The target is a biotin/lipoyl-containing protein from Actinomycetes.

Target sequence: MEKHGTPSEFDASPTWRLVVAPFKGIVKQSAVRAGDTLAPGTEVAVVESHRDRQPVTVPHGGTVVEWLVEDGDPVAPGMPLLRIHPQGAV

Starting binder sequence: SYRKIALAIYEEVKKKGYSEEILEKIVKKYREKYGLSRMQSFAIMMVVQLMFSPKKASEETIENLLKKVENLNNSIAAKIIAFADKLLNQ

Predicted structure:
Amino acid sequence: MEKHGTPSEFDASPTWRLVVAPFKGIVKQSAVRAGDTLAPGTEVAVVESHRDRQPVTVPHGGTVVEWLVEDGDPVAPGMPLLRIHPQGAV
Amino acid sequence: SYRKIALAIYEEVKKKGYSEEILEKIVKKYREKYGLSRMQSFAIMMVVQLMFSPKKASEETIENLLKKVENLNNSIAAKIIAFADKLLNQ
Repeated sequence: MEKHGTPSEFDASPTWRLVVAPFKGIVKQSAVRAGDTLAPGTEVAVVESHRDRQPVTVPHGGTVVEWLVEDGDPVAPGMPLLRIHPQGAV
Repeated sequence: SYRKIALAIYEEVKKKGYSEEILEKIVKKYREKYGLSRMQSFAIMMVVQLMFSPKKASEETIENLLKKVENLNNSIAAKIIAFADKLLNQ
């Protein structure tokens, strides 16, 4: 059986990925903006609740496409915060 | 209505030929024209992207998503995004 892209490569698979909130809290955005290239592990936000703070990082880096939330917005677990292109840190 | 916006975006992308770049450009145009939040416009974009991905979403699934788009607020948008992300990124 040949292993080639017989199904259309022409699918609508996104080139982007979502960075999501890890738990309920208030999002504090970093200064990253659309077009910025991020190194692996870059902190893009912090989610704060009561006495807890959890940084939100981009483990494989990428290029920032857009924020989906505003600084100071309430967020819930799994809520999309930031859209990136995971193109690497170059 | 938000449903009409989504269908208008779909038709305009169809006319120009689908690519992720064309889709995003047209979505940005409608977001600015109608004052949509980034969450709302991103949810609409993902629904339209699924309309160009028949192997990833049935017509019934698309219709159900368009019904949810009728009353699109940020909470509904976040739920649409999470659902569509699973379909698009299997």

All structures and binding effects described here are computational predictions, not experimental measurements.

## Round 1: E20Y

The binder mutation E20Y, in helix 2, is predicted to be harmful. Glutamate rests against target T15 and hydrogen-bonds to it, backbone included. Tyrosine trades this for contact with target P14 and a hydrogen bond to W16, apparently a poor exchange. The starting design remains the running best.

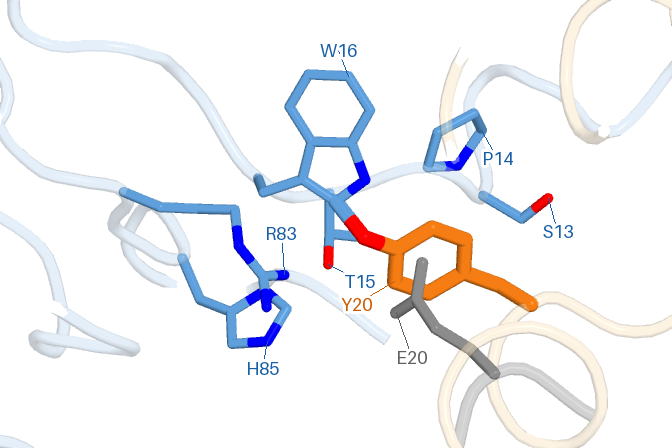
E20Y near target P14, T15 and W16, with the old side chain gray, the new one orange and target residues blue. Dashes in these pictures mark polar contacts in a single prediction; a bond that most other predictions lack is treated as absent in the text.

## Round 2: M39V

M39V, in helix 3, leaves predicted binding essentially unchanged and is not kept. Methionine lies against target M79 and P80, whereas the shorter valine only grazes target L68. The full reach of methionine seems dispensable.

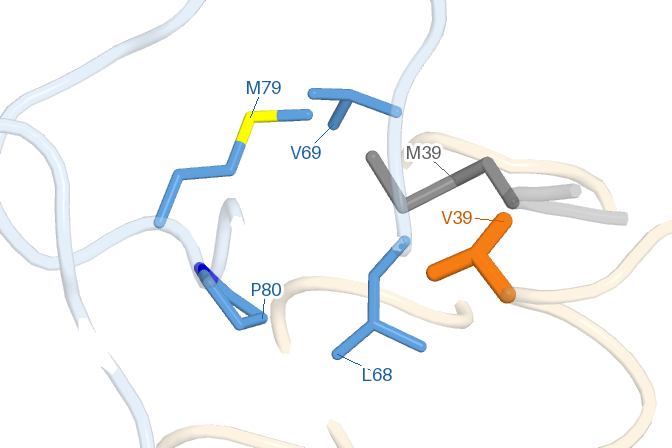
M39V beside target L68, V69, M79 and P80.

## Round 3: Q40R

With Q40R, in helix 3, predicted binding is improved, and this design becomes the running best. Neither side chain has a lasting contact with the target. Elsewhere, binder K55 meets target D11 and binder M39 leaves target M79, but these shifts do not clearly explain the gain.

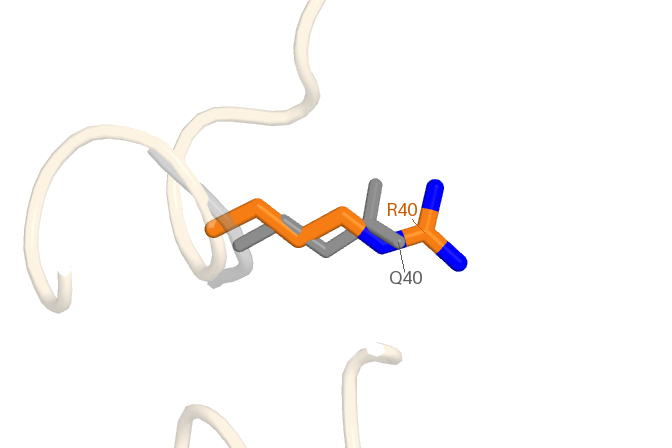
Q40R, with no target residue near enough to draw.

## Round 4: M46K

M46K, in helix 3, is predicted to be very harmful. Methionine gives target W16 a nonpolar partner, and burying a charge beside that ring is probably costly. The mutant cannot be placed reliably on the target, so its contacts are unknown.

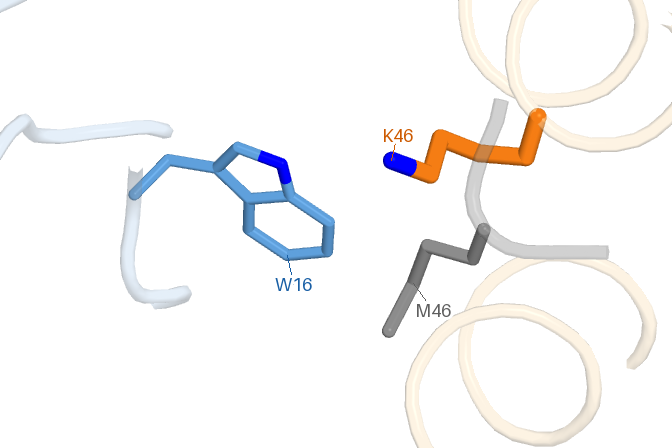
M46K beside target W16.

## Round 5: R38E+S53A

Predicted binding is reduced by R38E+S53A. In helix 3, position 38 still touches target L68 but loses its salt bridge to target E66, which pairs with binder R31 instead. Loop position 53 merely shifts its faint contact from target F10 and D11 to A12. Repulsion between the two glutamates is a plausible cause, although neither mutation is tested alone.

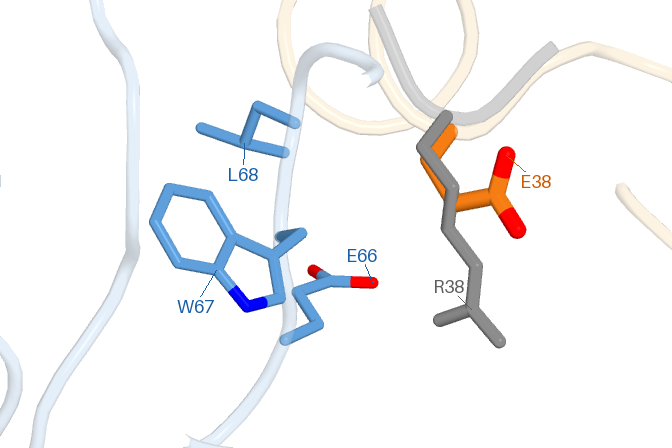
R38E near target E66, W67 and L68.

## Round 6: K56F

The loop mutation K56F is predicted to be harmless, but brings no gain and is dropped. Lysine lies along target D11 and hydrogen-bonds to its backbone, while phenylalanine only skims target D11, A12 and S13. That bond seems to contribute little, or its loss is offset elsewhere.

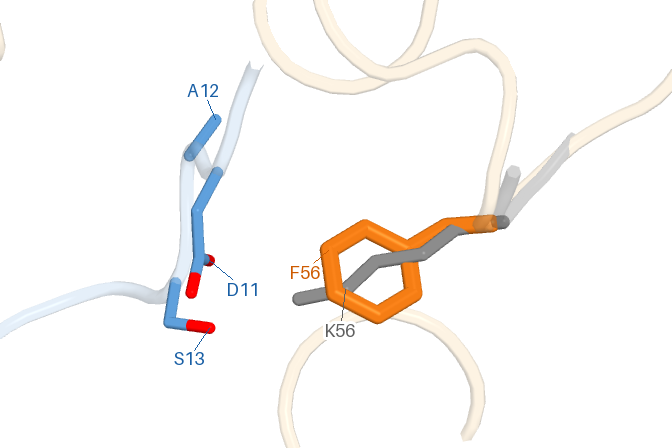
K56F beside target D11, A12 and S13.

## Round 7: E20R

E20R reduces predicted binding. Arginine still touches target T15, but the hydrogen bonds to target T15 and W16 disappear. Together with E20Y, this suggests that the site favors a carboxylate, which can accept hydrogen bonds from both backbone and side-chain donors.

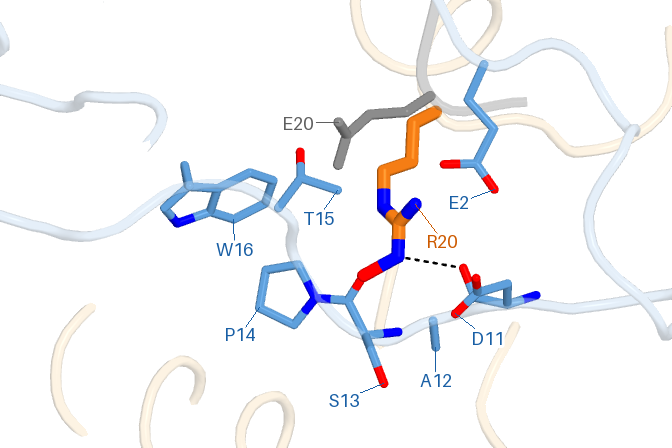
E20R with target E2 and the stretch from D11 to W16.

## Round 8: M39V+N89W

The pair M39V+N89W is predicted to be harmful. Valine keeps contact with target P80 but loses L68. In helix 5, tryptophan presses against target P14 and R17, which asparagine only brushes. Suspicion falls on N89W because M39V is tolerated in round 2, though that design lacks Q40R.

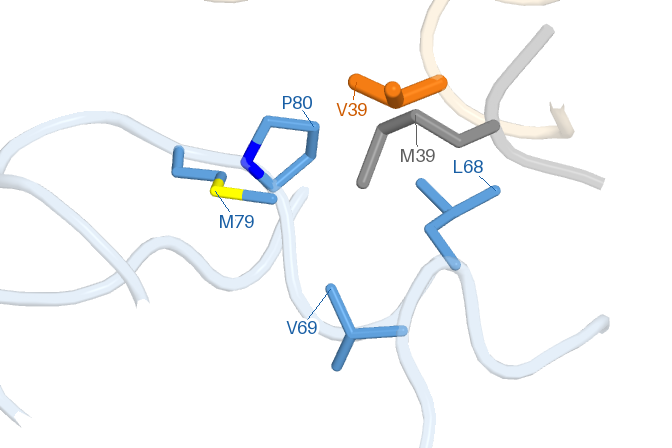
M39V near target L68, V69, M79 and P80.

## Round 9: Y18H+E24K

With Y18H+E24K, predicted binding is reduced. Histidine, in a binder loop, sits more firmly against target F10 than tyrosine does. In helix 2, however, lysine cannot preserve the salt bridge from position 24 to target R83, and binder E20 loses its hold on target T15. These polar losses probably outweigh the new contacts around target F10.

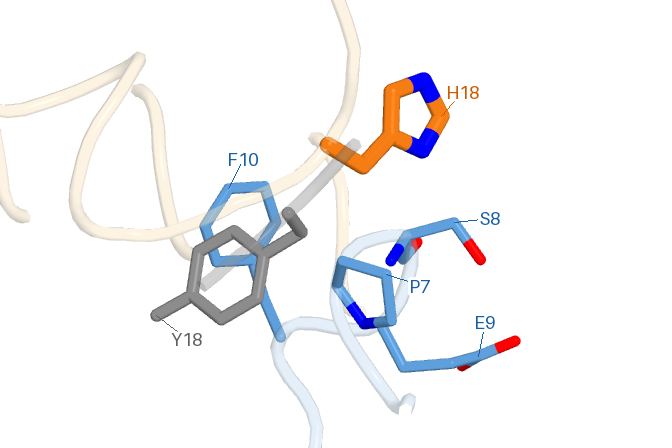
Y18H beside target P7, S8, E9 and F10.

## Round 10: E20Y+A78F

E20Y+A78F is predicted to be very harmful. Tyrosine again gives up the hydrogen bonds to target T15, this time leaning on target W16. In helix 5, phenylalanine covers target G78, M79 and P80, a patch that alanine scarcely reaches. The drop is larger than in round 1, hinting that bulk at binder position 78 adds a penalty.

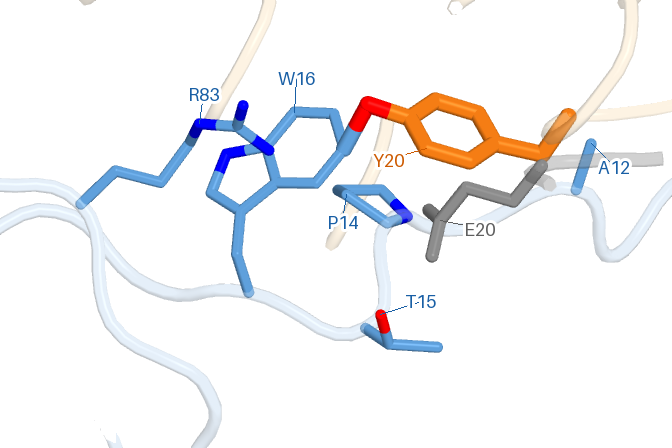
E20Y near target A12, P14, T15, W16 and R83.

## Round 11: P54L

Predicted binding is about the same with P54L, which is not carried forward. Neither proline nor leucine at this loop position makes a persistent target contact, which fits the neutral outcome.

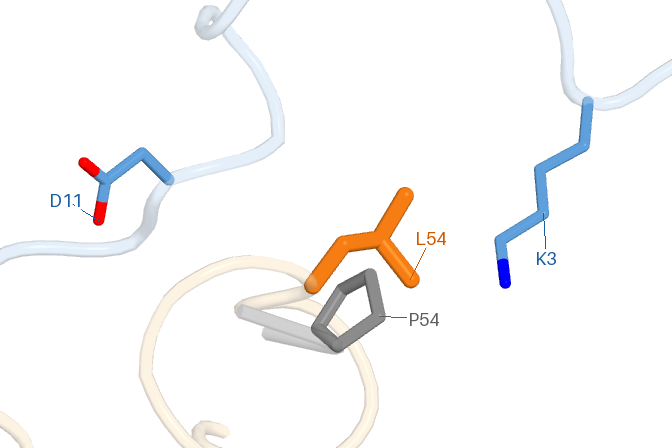
P54L with target K3 and D11.

## Round 12: D85F+N89W

D85F+N89W, both in helix 5, reduces predicted binding. Phenylalanine touches target L18 just as aspartate does, while tryptophan replaces light contact with target P14 and R17 by spreading over S13, P14 and W16. The contacts do not explain the loss. Both pairs containing N89W fare poorly, but its own effect is not isolated.

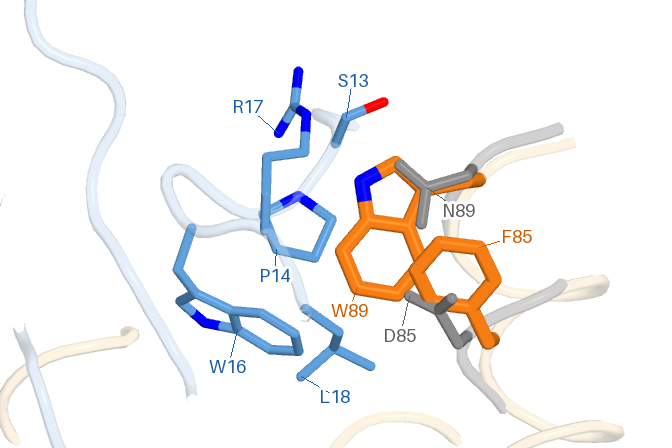
D85F+N89W beside target S13, P14, W16, R17 and L18.

## Round 13: M39G+D85M

Predicted binding is sharply reduced by M39G+D85M. Glycine loses target P80 and hardly reaches L68. Methionine at 85 extends beyond target L18 to P14 and W16, while binder M45 loses contact with that tryptophan. Glycine may leave a gap and loosen helix 3, which valine is less likely to do, but either mutation could contribute.

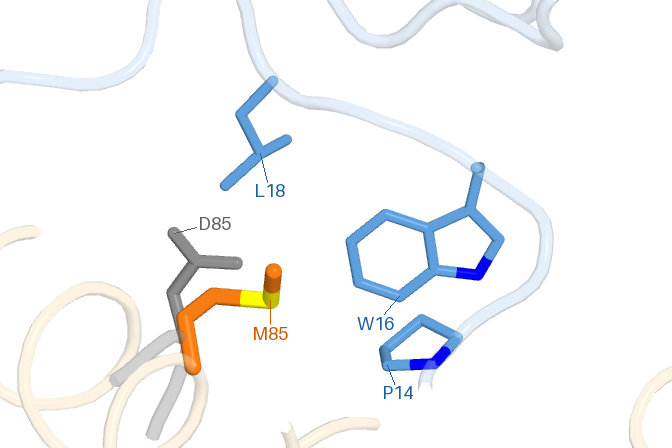
D85M near target P14, W16 and L18.

## Round 14: A78L

A78L is predicted to be harmful. Leucine turns a glancing contact with target M79 and P80 into a full one, while binder M39 shifts from target L68 to M79. As with phenylalanine, the added bulk may disturb the fit of neighboring side chains. The running best still carries only Q40R.

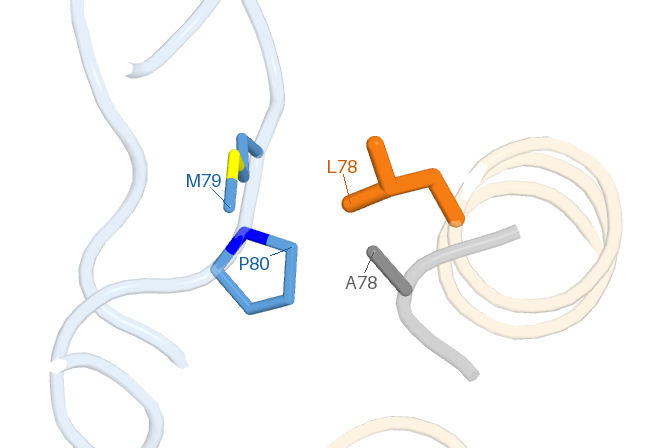
A78L beside target M79 and P80.

## Round 15: Q49V

Q49V, in helix 3, is predicted to be very helpful and joins Q40R in the running best. Glutamine only brushes target A12, P14 and W16, whereas the compact, nonpolar valine settles against the W16 ring. Binder E20 also closes on that tryptophan, and the backbones of binder F52 and target A12 form a hydrogen bond. A closer fit along this target loop may explain the gain.

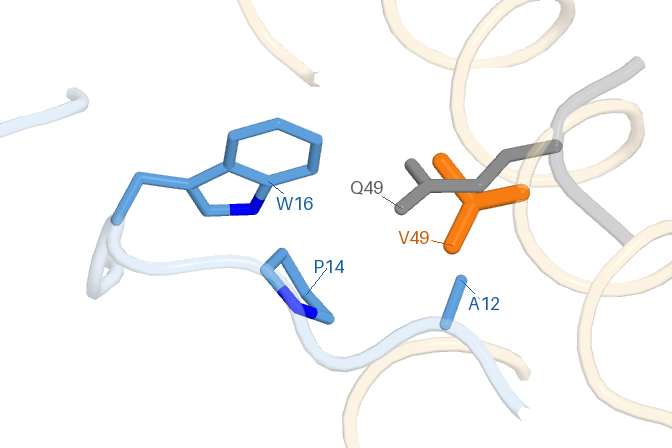
Q49V near target A12, P14 and W16.

## Round 16: A78L

On the new running best, A78L greatly reduces predicted binding. Leucine again rests on target M79 and P80, but binder E20 and V49 both lose their close fit against target W16. Enlarging alanine seems to gain local contact at the expense of the wider interface.

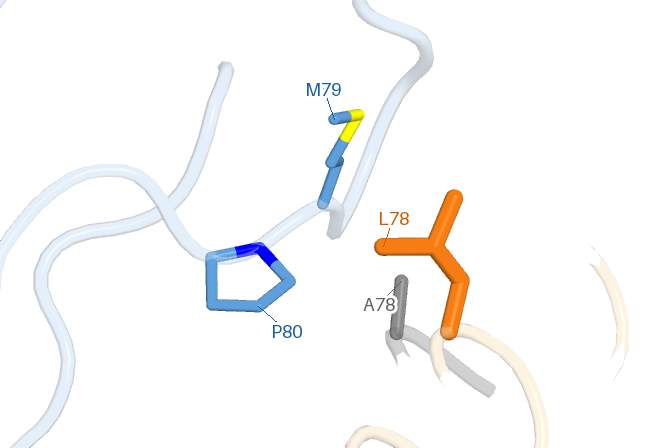
A78L with target M79 and P80.

## Round 17: F42L+V49Q

F42L+V49Q improves predicted binding and becomes the running best. Leucine, in helix 3, keeps phenylalanine's contacts with target W16, L68 and R83 but releases L18. The restored glutamine only grazes target P14 and W16. New hydrogen bonds link binder K56 to the backbone of target D11, and the backbone of binder L88 to target S13.

Because V49Q undoes round 15, this design differs from that of round 3 by F42L alone, so leucine accounts for the gain between them. Its smaller side chain may let the two surfaces settle together more comfortably.

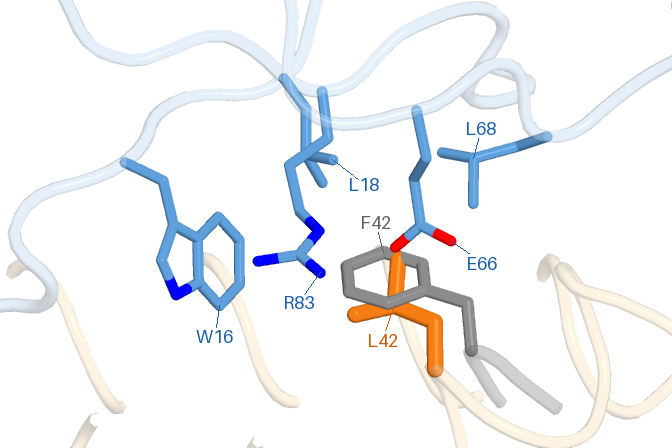
F42L among target W16, L18, E66, L68 and R83.

## Round 18: L66M

L66M, in helix 4, is predicted to be harmless and is not retained. Neither side chain engages the target consistently, and a new hydrogen bond from binder S53 to the backbone of target F10 brings no evident benefit.

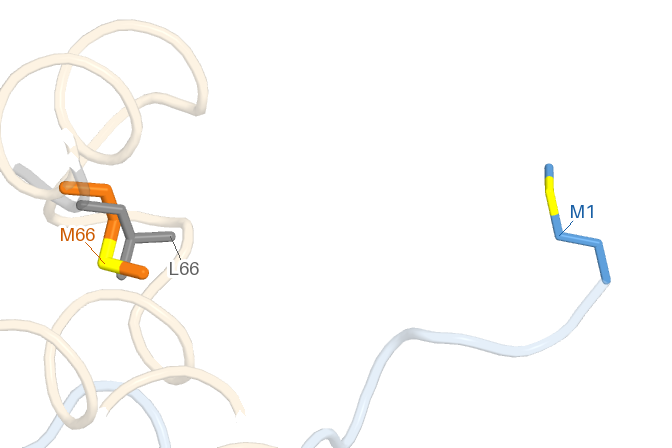
L66M with target M1.

## Round 19: F52N+D85E

Predicted binding is essentially unchanged by F52N+D85E, so the running best stands. Asparagine, in helix 3, makes fuller contact with target F10 than phenylalanine does, and glutamate preserves both the charge at 85 and its contact with target L18. Binder V13, L23 and Q49 also gather around target F10, but binder K55 releases target D11, so gains and losses may cancel.

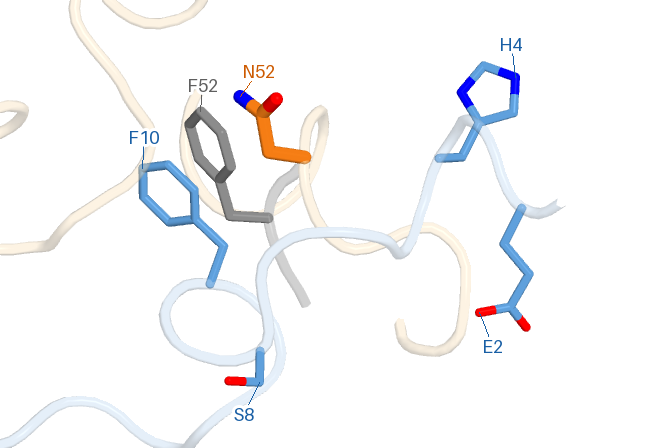
F52N near target E2, H4, S8 and F10.

## The final design

The overall best comes from round 17 and carries Q40R+F42L. Its predicted binding is greatly improved over the start, and its interface is modelled with confidence.

Final binder sequence: SYRKIALAIYEEVKKKGYSEEILEKIVKKYREKYGLSRMRSLAIMMVVQLMFSPKKASEETIENLLKKVENLNNSIAAKIIAFADKLLNQ

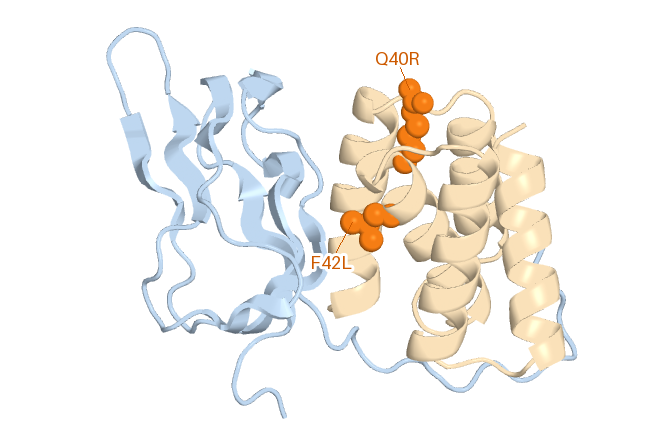
The final complex, with the target pale blue, the binder pale orange and side chains that differ from the start as orange spheres.

## What this target wants from a binder

The predictions favor a nonpolar face on helix 3, with binder L42, M45 and M46 around target W16. Leucine is preferred to phenylalanine at 42. Valine at 49 helps alongside F42 but is untested with L42. Binder M39 and I81 cover target P80, and valine is tolerated at 39. Arginine is favored at 40 for reasons the contacts leave unclear.

Around this core, the predictions favor matched polar partners: binder E20 hydrogen-bonded to target T15, binder E24 paired with target R83, and binder R38 with target E66. The evidence for the two salt bridges comes from double mutations. Binder K55, K56 and L88 hold the target loop from D11 to P14, although K56 appears replaceable.

The changes to avoid are lysine at binder position 46, tyrosine or arginine at 20, and bulk at 78. Charge reversal at 24 or 38, glycine at 39, and large hydrophobic residues at 85 or 89 are also suspect, though tested only in pairs. Extra contact alone is a poor guide to predicted binding.